# Swapping residues in a minibinder against a Paenibacillus DUF1934 protein

The target was a DUF1934 domain-containing protein from Paenibacillus.

Target sequence: MQDGQENVLSTTGEAIIRGAQLFIRYEEREQGPQGEAQSVRTTLKIADHELKLIRHGAIESEQTFQAGRRLPGFYRSPYMQFNLSTDTRKLDIIRKGRSLQVSWEYGLYVYEELSGQFALSLHIQEEPTC

Starting binder: MPERPAVPIDAVVRRLDEEGAEEWFERALEAAVEAQRRRGPGVTRAEIERELRRILREQAERV

Computed backbone of the complex, before any changes:
């Protein structure tokens, strides 16, 4: 059996509701090529049947996920840009009381070449703690 | 309100495939090299490979 790498992330973000969409914004720190601290601000847009993941800052990127569809996106650094597309096998968005559970699986294509397969799950607590 | 409410986000990201990944990477790298050459000079194959590996690592480590 081949092992997959698993990574756990816990963070806090800012939630904004506009119409039927939920926007979650959060910032991540990352290392630049020379080890320097850099930041990336991410916006996660959640709609009934679509996720969109948008990054700005040290890198720019956009990925869209809809079950059963392969959708275009990109990744852009200061050095170069890559065409990335995401072929989403499943996307489940489940509201449980005051929380949202989102899970999806997709294949990543760099240009036209399958380059990886990933599964993600998110738990988002919608109620403010203050 | 002076403070904004925080929304906790917990995520798990898992990479599903291991077999064939080397062949997939090699094809993706060749496609990227060709696409970058159409944009003109200025990047090497090694630089493209480094960025592609970074992209794949980030897909496995972040939401």
């Amino acid at each position: 059996m081949q092992d997959g790498q698993e990574n756990v992330l816990s963070t806090t973000g800012e939630a904004i509701i506009r119409g039927a969409q939920l926007f979650i914004r959060y910032e991540e720190r990352e290392q630049g090529p020379q080890g320097e601290a850099q930041s990336v601000r991410t916006t996660l847009k959640i709609a009934d049947h679509e996720l969109k993941l948008i990054r700005h800052g040290a890198i720019e990127s956009e990925q869209t996920f809809q079950a059963g569809r392969r959708l275009p996106g990109f990744y852009r650094s200061p050095y170069m840009q890559f065409n990335l597309s995401t072929d989403t096998r499943k996307l489940d968005i489940i509201r449980k009381g005051r929380s949202l559970q989102v899970s999806w699986e997709y294949g990543l294509y760099v240009y036209e070449e399958l380059s990886g397969q990933f599964a993600l799950s998110l738990h988002i607590q919608e109620e403010p703690t203050c | 309100m002076p403070e904004r409410p925080a929304v906790p986000i917990d995520a798990v990201v898992r990479r599903l495939d291991e077999e064939g990944a080397e062949e997939w990477f090699e094809r993706a790298l060749e496609a990227a090299v060709e696409a970058q050459r159409r944009r003109g000079p200025g990047v090497t194959r090694a630089e493209i490979e480094r960025e592609l590996r970074r992209i794949l690592r980030e897909q496995a480590e972040r939401v």

All structures and effects on binding described here were predicted by computer, not measured in a lab.

## Step 1: E18→D + A35→G + E61→V

These swaps came out behind the starting sequence in the prediction. V61, on the binder's second helix, left target N7 for the hydrophobic L9, Y26 and L122, while neighbouring A60 lost its hold on target N7 and F118. In the first helix, G35 lacked the methyl that had rested on target Y111, and D18 stayed peripheral. Glycine also destabilizes helices, which may have added to the cost.

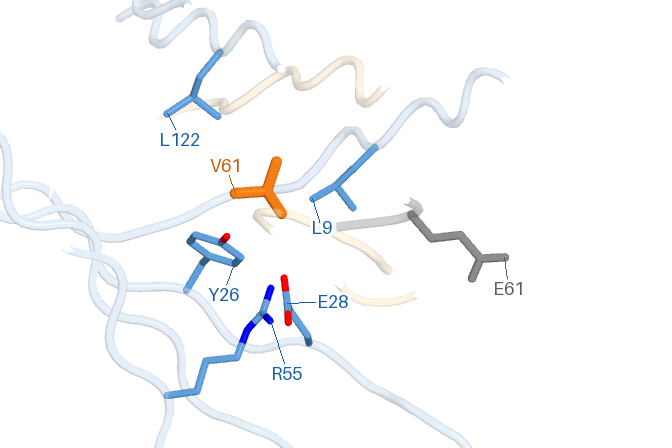
E61→V near target L9, Y26 and L122, with the old binder overlaid on the new pose, the old side chain gray, the new one orange and target residues blue. Only one of the repeated predictions is pictured each time, with dashes for its possible hydrogen bonds; only those that persist from model to model count as bonds in the text.

## Step 2: V7→A + L16→V + I48→V

Trimming these side chains left the ranking about unchanged. On the binder's strand, A7 gave up contact with target A15 and I124, and in the following loop V16 no longer reached target F118 or A119. Both kept their backbone hydrogen bonds, perhaps explaining the tolerance. V48 still met target M80 and F82.

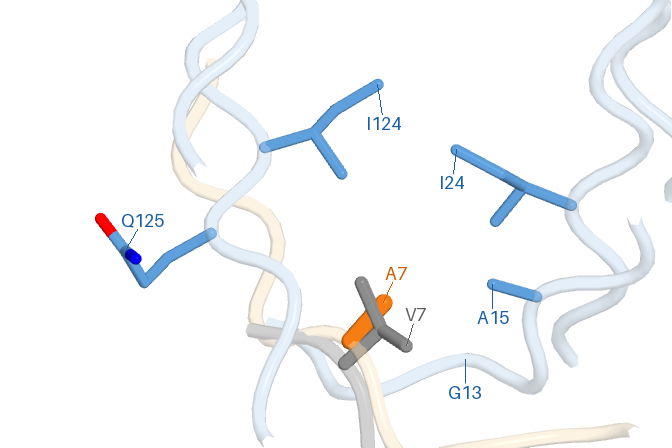
V7→A beside target G13, A15 and I124.

## Step 3: I48→L + Q59→L

This pair ranked far lower than the parent sequence. Q59, late in the second helix, had hydrogen-bonded to target Q63 and Y106 and lain against L108 and F118. Leucine has no polar tip, so it kept only a backbone bond to Y106 and met target Y75 instead. L48 lost target F82 and only grazed M80. Either swap could have been responsible.

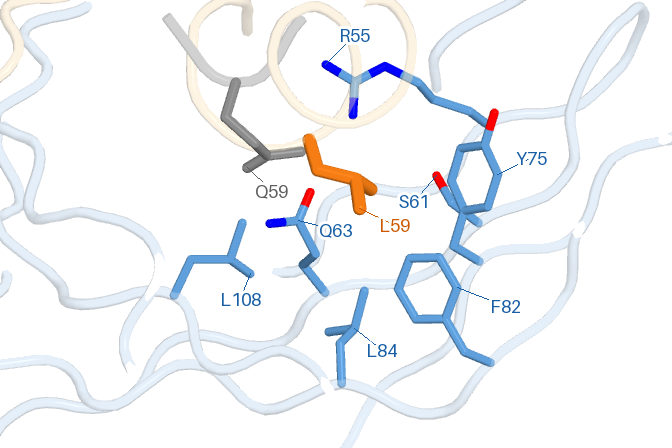
Q59→L among target Q63, Y75 and L108.

## Step 4: G20→R + A32→S

This step came out ahead in the prediction and became the parent sequence. The contacts did not explain why. R20 had no lasting target partner, S32 kept target F82 but lost Y111, and the salt bridge from binder R27 to target E113 disappeared. Replacing a glycine may have steadied the first helix, but neither swap was tested alone.

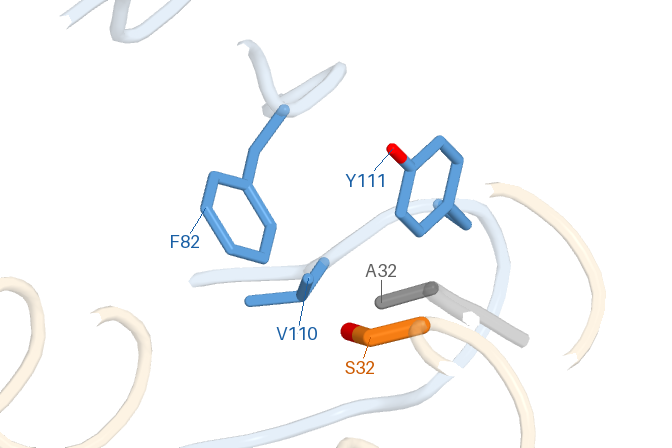
A32→S next to target F82, V110 and Y111.

## Step 5: P8→G + R39→L

The prediction put this variant far behind. G8 kept the strand's backbone pairing with target Q125 but lost proline's side-chain contact there. L39, in the first helix, lost a faint contact with target Q81, and the binder's terminal V63 let go of target R55 and L122. A flexible glycine could have loosened the strand, although an exposed leucine may also have been unhelpful.

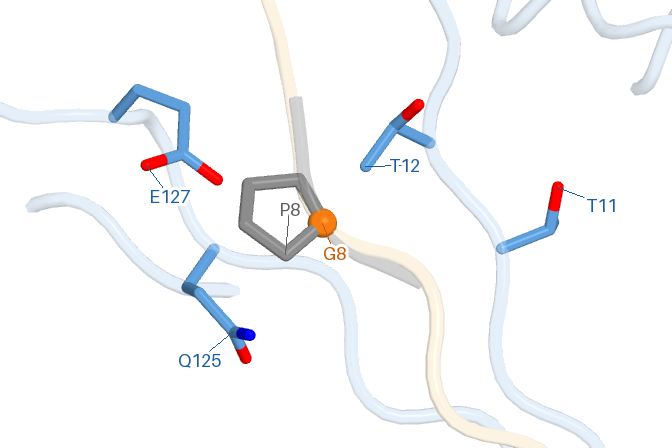
P8→G near target Q125 and E127.

## Step 6: R15→N + L52→A + I55→V

Together these ranked lower. N15 preserved the strand's contacts with target Q5 and F118. In the second helix, A52 traded target V110 for F82, while V55 still touched target Y75 and F82 and added L84. Since few contacts vanished, one possible explanation was that the smaller helix side chains filled this hydrophobic patch less well.

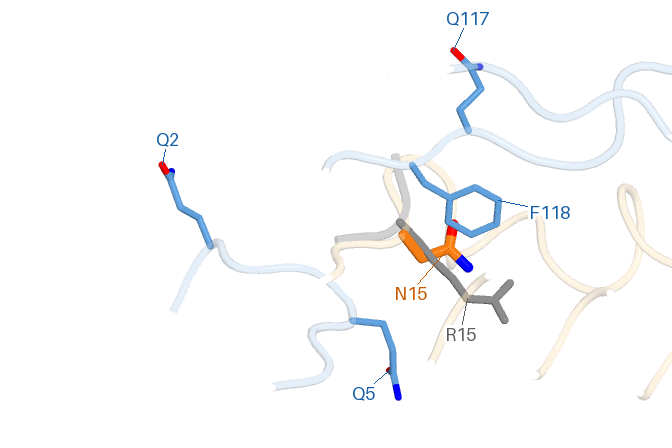
R15→N beside target Q5, Q117 and F118.

## Step 7: V13→I + Q36→N

The result was roughly a tie. I13 kept the strand's pairing with target N7 and its contact with L120, and its extra carbon reached L9. In the first helix, the shorter N36 lost glutamine's hydrogen bonds to target Y111 and the Q81 backbone. Either those bonds mattered little or gains elsewhere offset them.

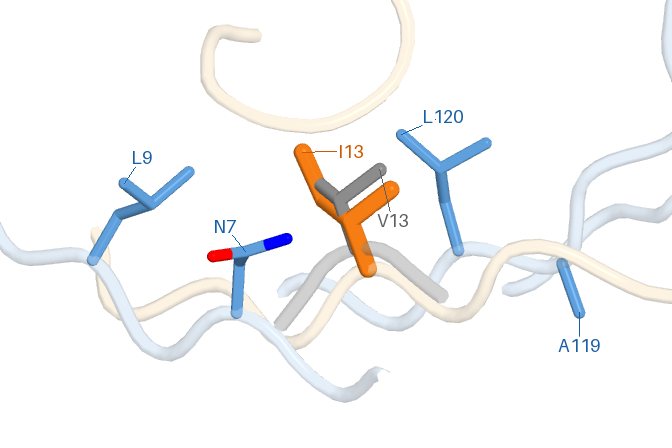
V13→I among target N7, L9 and L120.

## Step 8: I9→V + R62→K

These conservative swaps ranked level with the parent sequence. V9 kept its backbone pairing and still touched target I24 and I124, though it fell short of Y26. In the binder's tail, K62 retained the salt bridge to target E30 but lost E28.

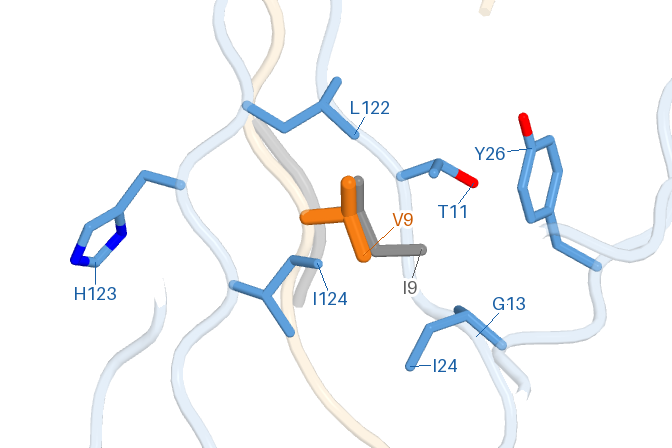
I9→V near target T11, I24, Y26 and I124.

## Step 9: A35→K + Q36→L

Neither a gain nor a loss emerged. K35 lay against target Y111 as alanine had, plausibly using its hydrocarbon stem. L36 exchanged glutamine's hydrogen bonds for a nonpolar contact with target F82, again suggesting that those bonds were dispensable in some settings.

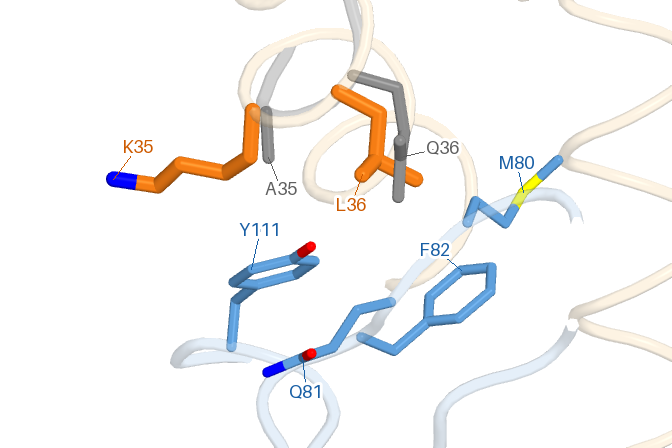
Q36→L and A35→K beside target Q81, F82 and Y111.

## Step 10: P8→R + I9→L + Q59→N

This combination ranked higher and was carried forward as the parent sequence. R8 kept the backbone pairing with target Q125 and lay against the acidic E127, a reasonable neighbour for arginine. L9 still met target T11, I24 and Y26, but touched L122 in place of I124. N59, also an amide, preserved the hydrogen bonds to target Q63 and Y106.

Binder A6 now paired with target E127, and P5 touched E126. Longer strand pairing might have helped, but the same A6 bond had appeared in steps 2 and 5 without a gain, and no single swap could be credited.

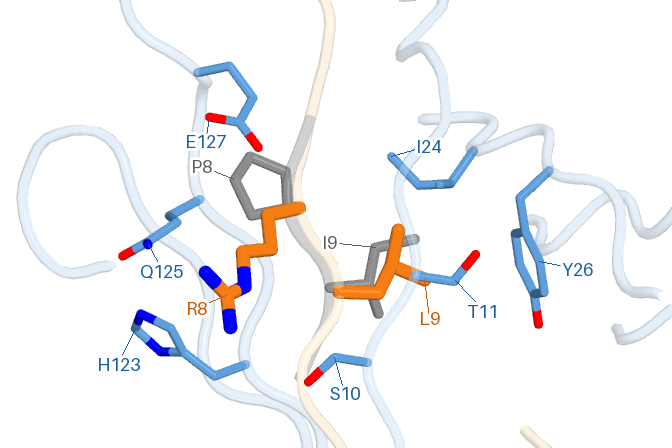
I9→L and P8→R near target I24, Y26, Q125 and E127.

## Step 11: A11→F + N59→I

The variant came out behind in the prediction. On the strand, F11 added target Y26 to alanine's contacts with L9 and L122. I59 stayed against target L108 and F118 but could not hydrogen-bond to Q63 or Y106. As in step 3, losing the amide was a plausible cause, though the bulky phenylalanine might have contributed.

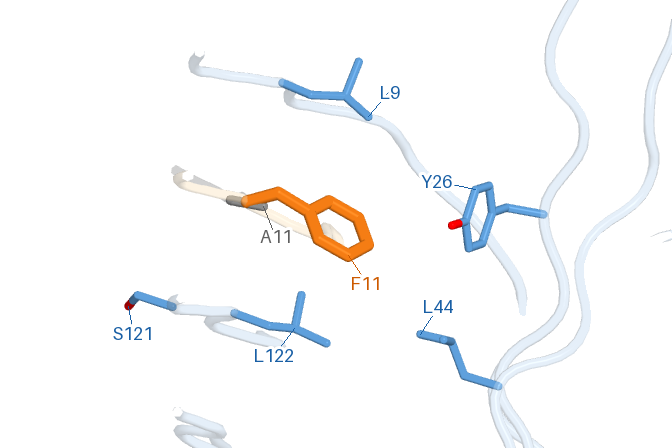
A11→F among target L9, Y26 and L122.

## Step 12: R4→H + P5→A + A6→R

Reworking the binder's N-terminus made no real difference to the ranking. H4 lost the salt bridge to target E14 but also escaped the like charges of R18 and R25. A5 kept its backbone bond to target A15, and R6 formed a salt bridge with target E127. The parent sequence stayed.

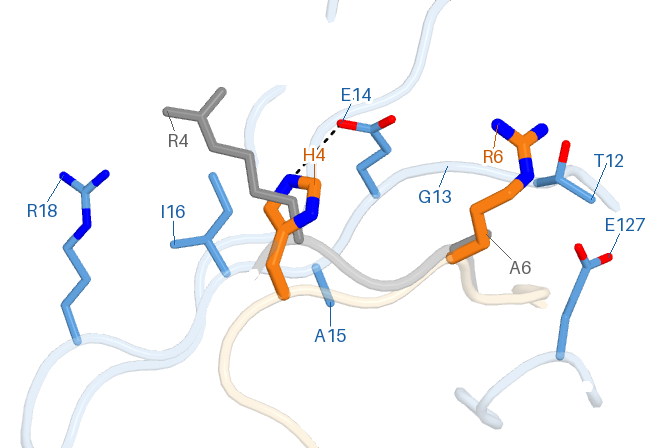
A6→R and R4→H near target E14, I16, R18 and E127.

## Step 13: A6→R + E22→R

This pair finished about even. Here R6 hydrogen-bonded to target T12 and the G13 backbone instead of forming a salt bridge with E127. Position 22, in the first helix, had no persistent target contact with either charge.

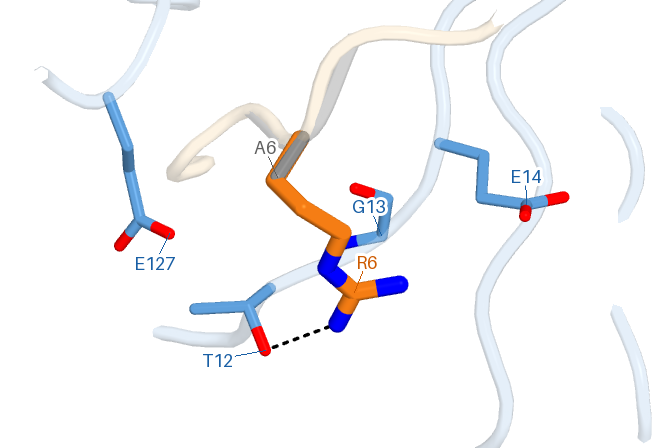
A6→R beside target T12, G13 and E127.

## Step 14: P2→S + E22→R

The ranking hardly moved. Neither the binder's N-terminal position 2 nor position 22 engaged the target consistently, before or after the swaps.

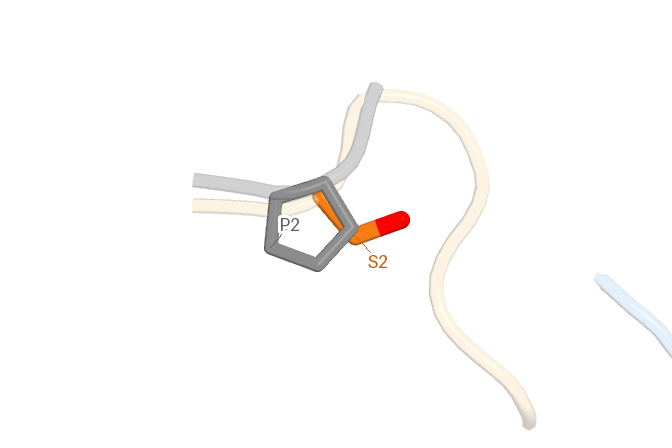
P2→S, with no target residue close enough to show.

## Step 15: A6→R + R15→E + R50→A

These swaps ranked alongside the parent sequence. R6 now formed a salt bridge with target E14, and its shifting partners suggested an exposed side chain with no fixed role. E15 still met target F118 despite the charge reversal, and paired with the Q5 backbone. A50, in the second helix, only brushed target P33.

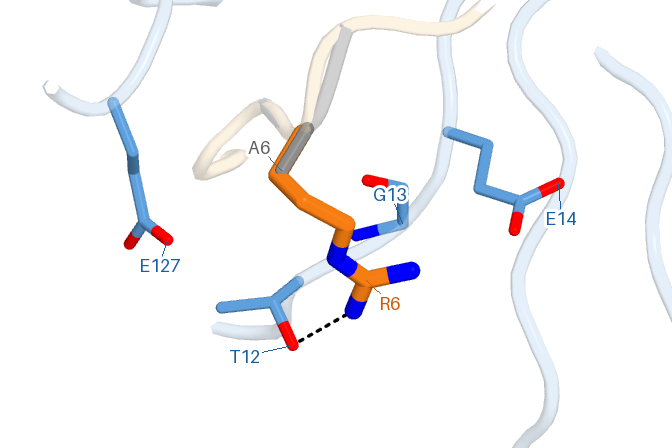
A6→R near target T12, G13 and E14.

## Step 16: E22→R + R50→A

The prediction could not separate this variant from the parent sequence. Neither original side chain had held the target. Binder E51 lost its hydrogen bond to target S77, as in step 15, with no evident cost.

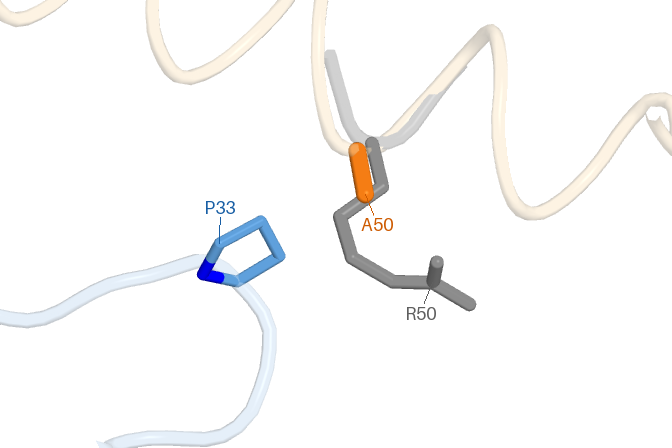
R50→A near target P33.

## Step 17: R15→E + E22→R + Q36→L

This trio fell far behind in the prediction, although each swap had been tolerated in other company. L36 lost glutamine's hydrogen bonds and, unlike in step 9, found no replacement contact. E15 kept target F118 but paired with G4, and R22 still had no partner. Binder W24 moved from target L114 and G116 toward V110 and E113, hinting that the combination had displaced the first helix.

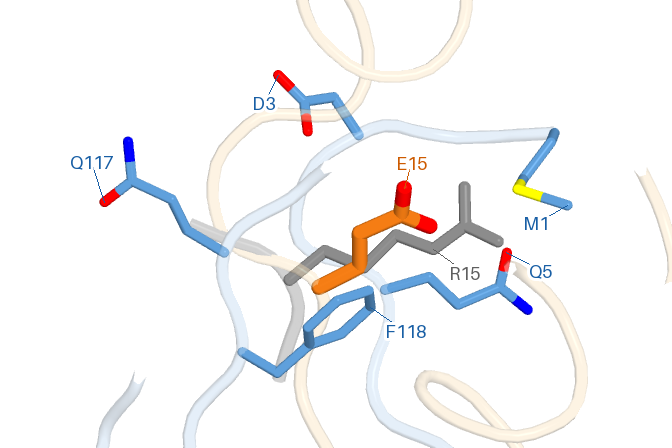
R15→E near target D3, Q5 and F118.

## Step 18: P5→A + A6→R

These two ranked about the same as the parent sequence. As in step 12, A5 kept its backbone bond to target A15, and R6 formed a salt bridge with target E127. The matching outcomes suggested that R4→H had mattered little there.

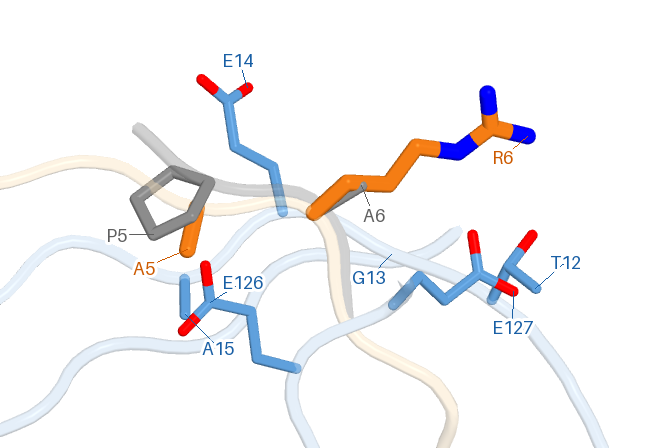
A6→R and P5→A beside target A15, E126 and E127.

## Step 19: R27→K + E61→R

This step was also a draw. K27, in the first helix, stayed against target E113 and kept a positive charge beside that acid. R61 only skimmed target N7 and L9, so glutamate's contact with N7 appeared inessential.

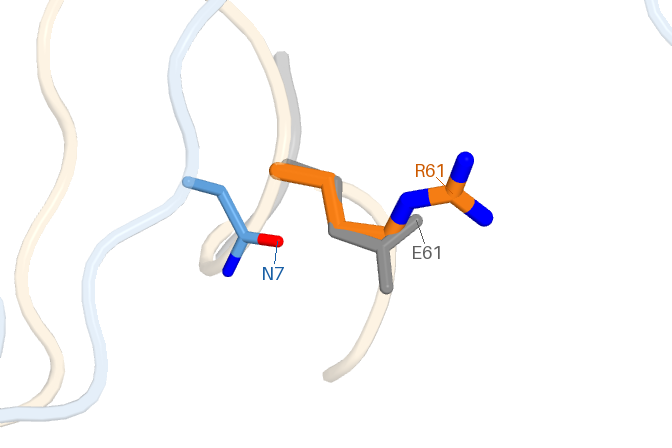
E61→R next to target N7.

## The resulting design

The best design came from step 10 and carried P8→R + I9→L + G20→R + A32→S + Q59→N. It ranked far higher than the starting binder, with a confidently predicted interface.

Final binder: MPERPAVRLDAVVRRLDEERAEEWFERALEASVEAQRRRGPGVTRAEIERELRRILRENAERV

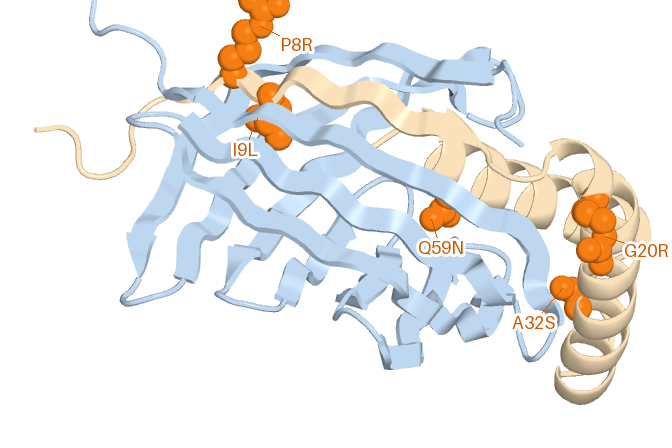
The whole final complex, with the target pale blue, the binder pale orange and side chains that differ from the start as orange spheres.

## What the target wants from a binder

The predictions favored a binder strand, roughly positions 5 to 16, whose backbone paired with target N7 to A15 on one side and Q117 to E127 on the other. Aliphatic side chains at binder 7, 9, 11 and 13 suited the hydrophobic surface formed by target L9, I24, Y26, L120, L122 and I124, and modest size changes were tolerated at 7, 9 and 13.

On the helices, the favored design placed I48, L52 and I55 over target Y75, M80, F82, L84 and V110, and W24 along target L114 to Q117. At binder 59, the predictions favored an amide able to hydrogen-bond to target Q63 and Y106. Binder Q36 was replaceable only in some combinations, while positions 2, 6 and 50 accepted swaps without benefit.

The changes to avoid, each seen only alongside other swaps, were a hydrophobic residue at 59, glycine at 8 or 35, phenylalanine at 11, leucine at 48, and shrinking 52 and 55 together. Extra salt bridges at the edge brought no predicted gain, and swaps tolerated in separate designs could rank far lower when combined.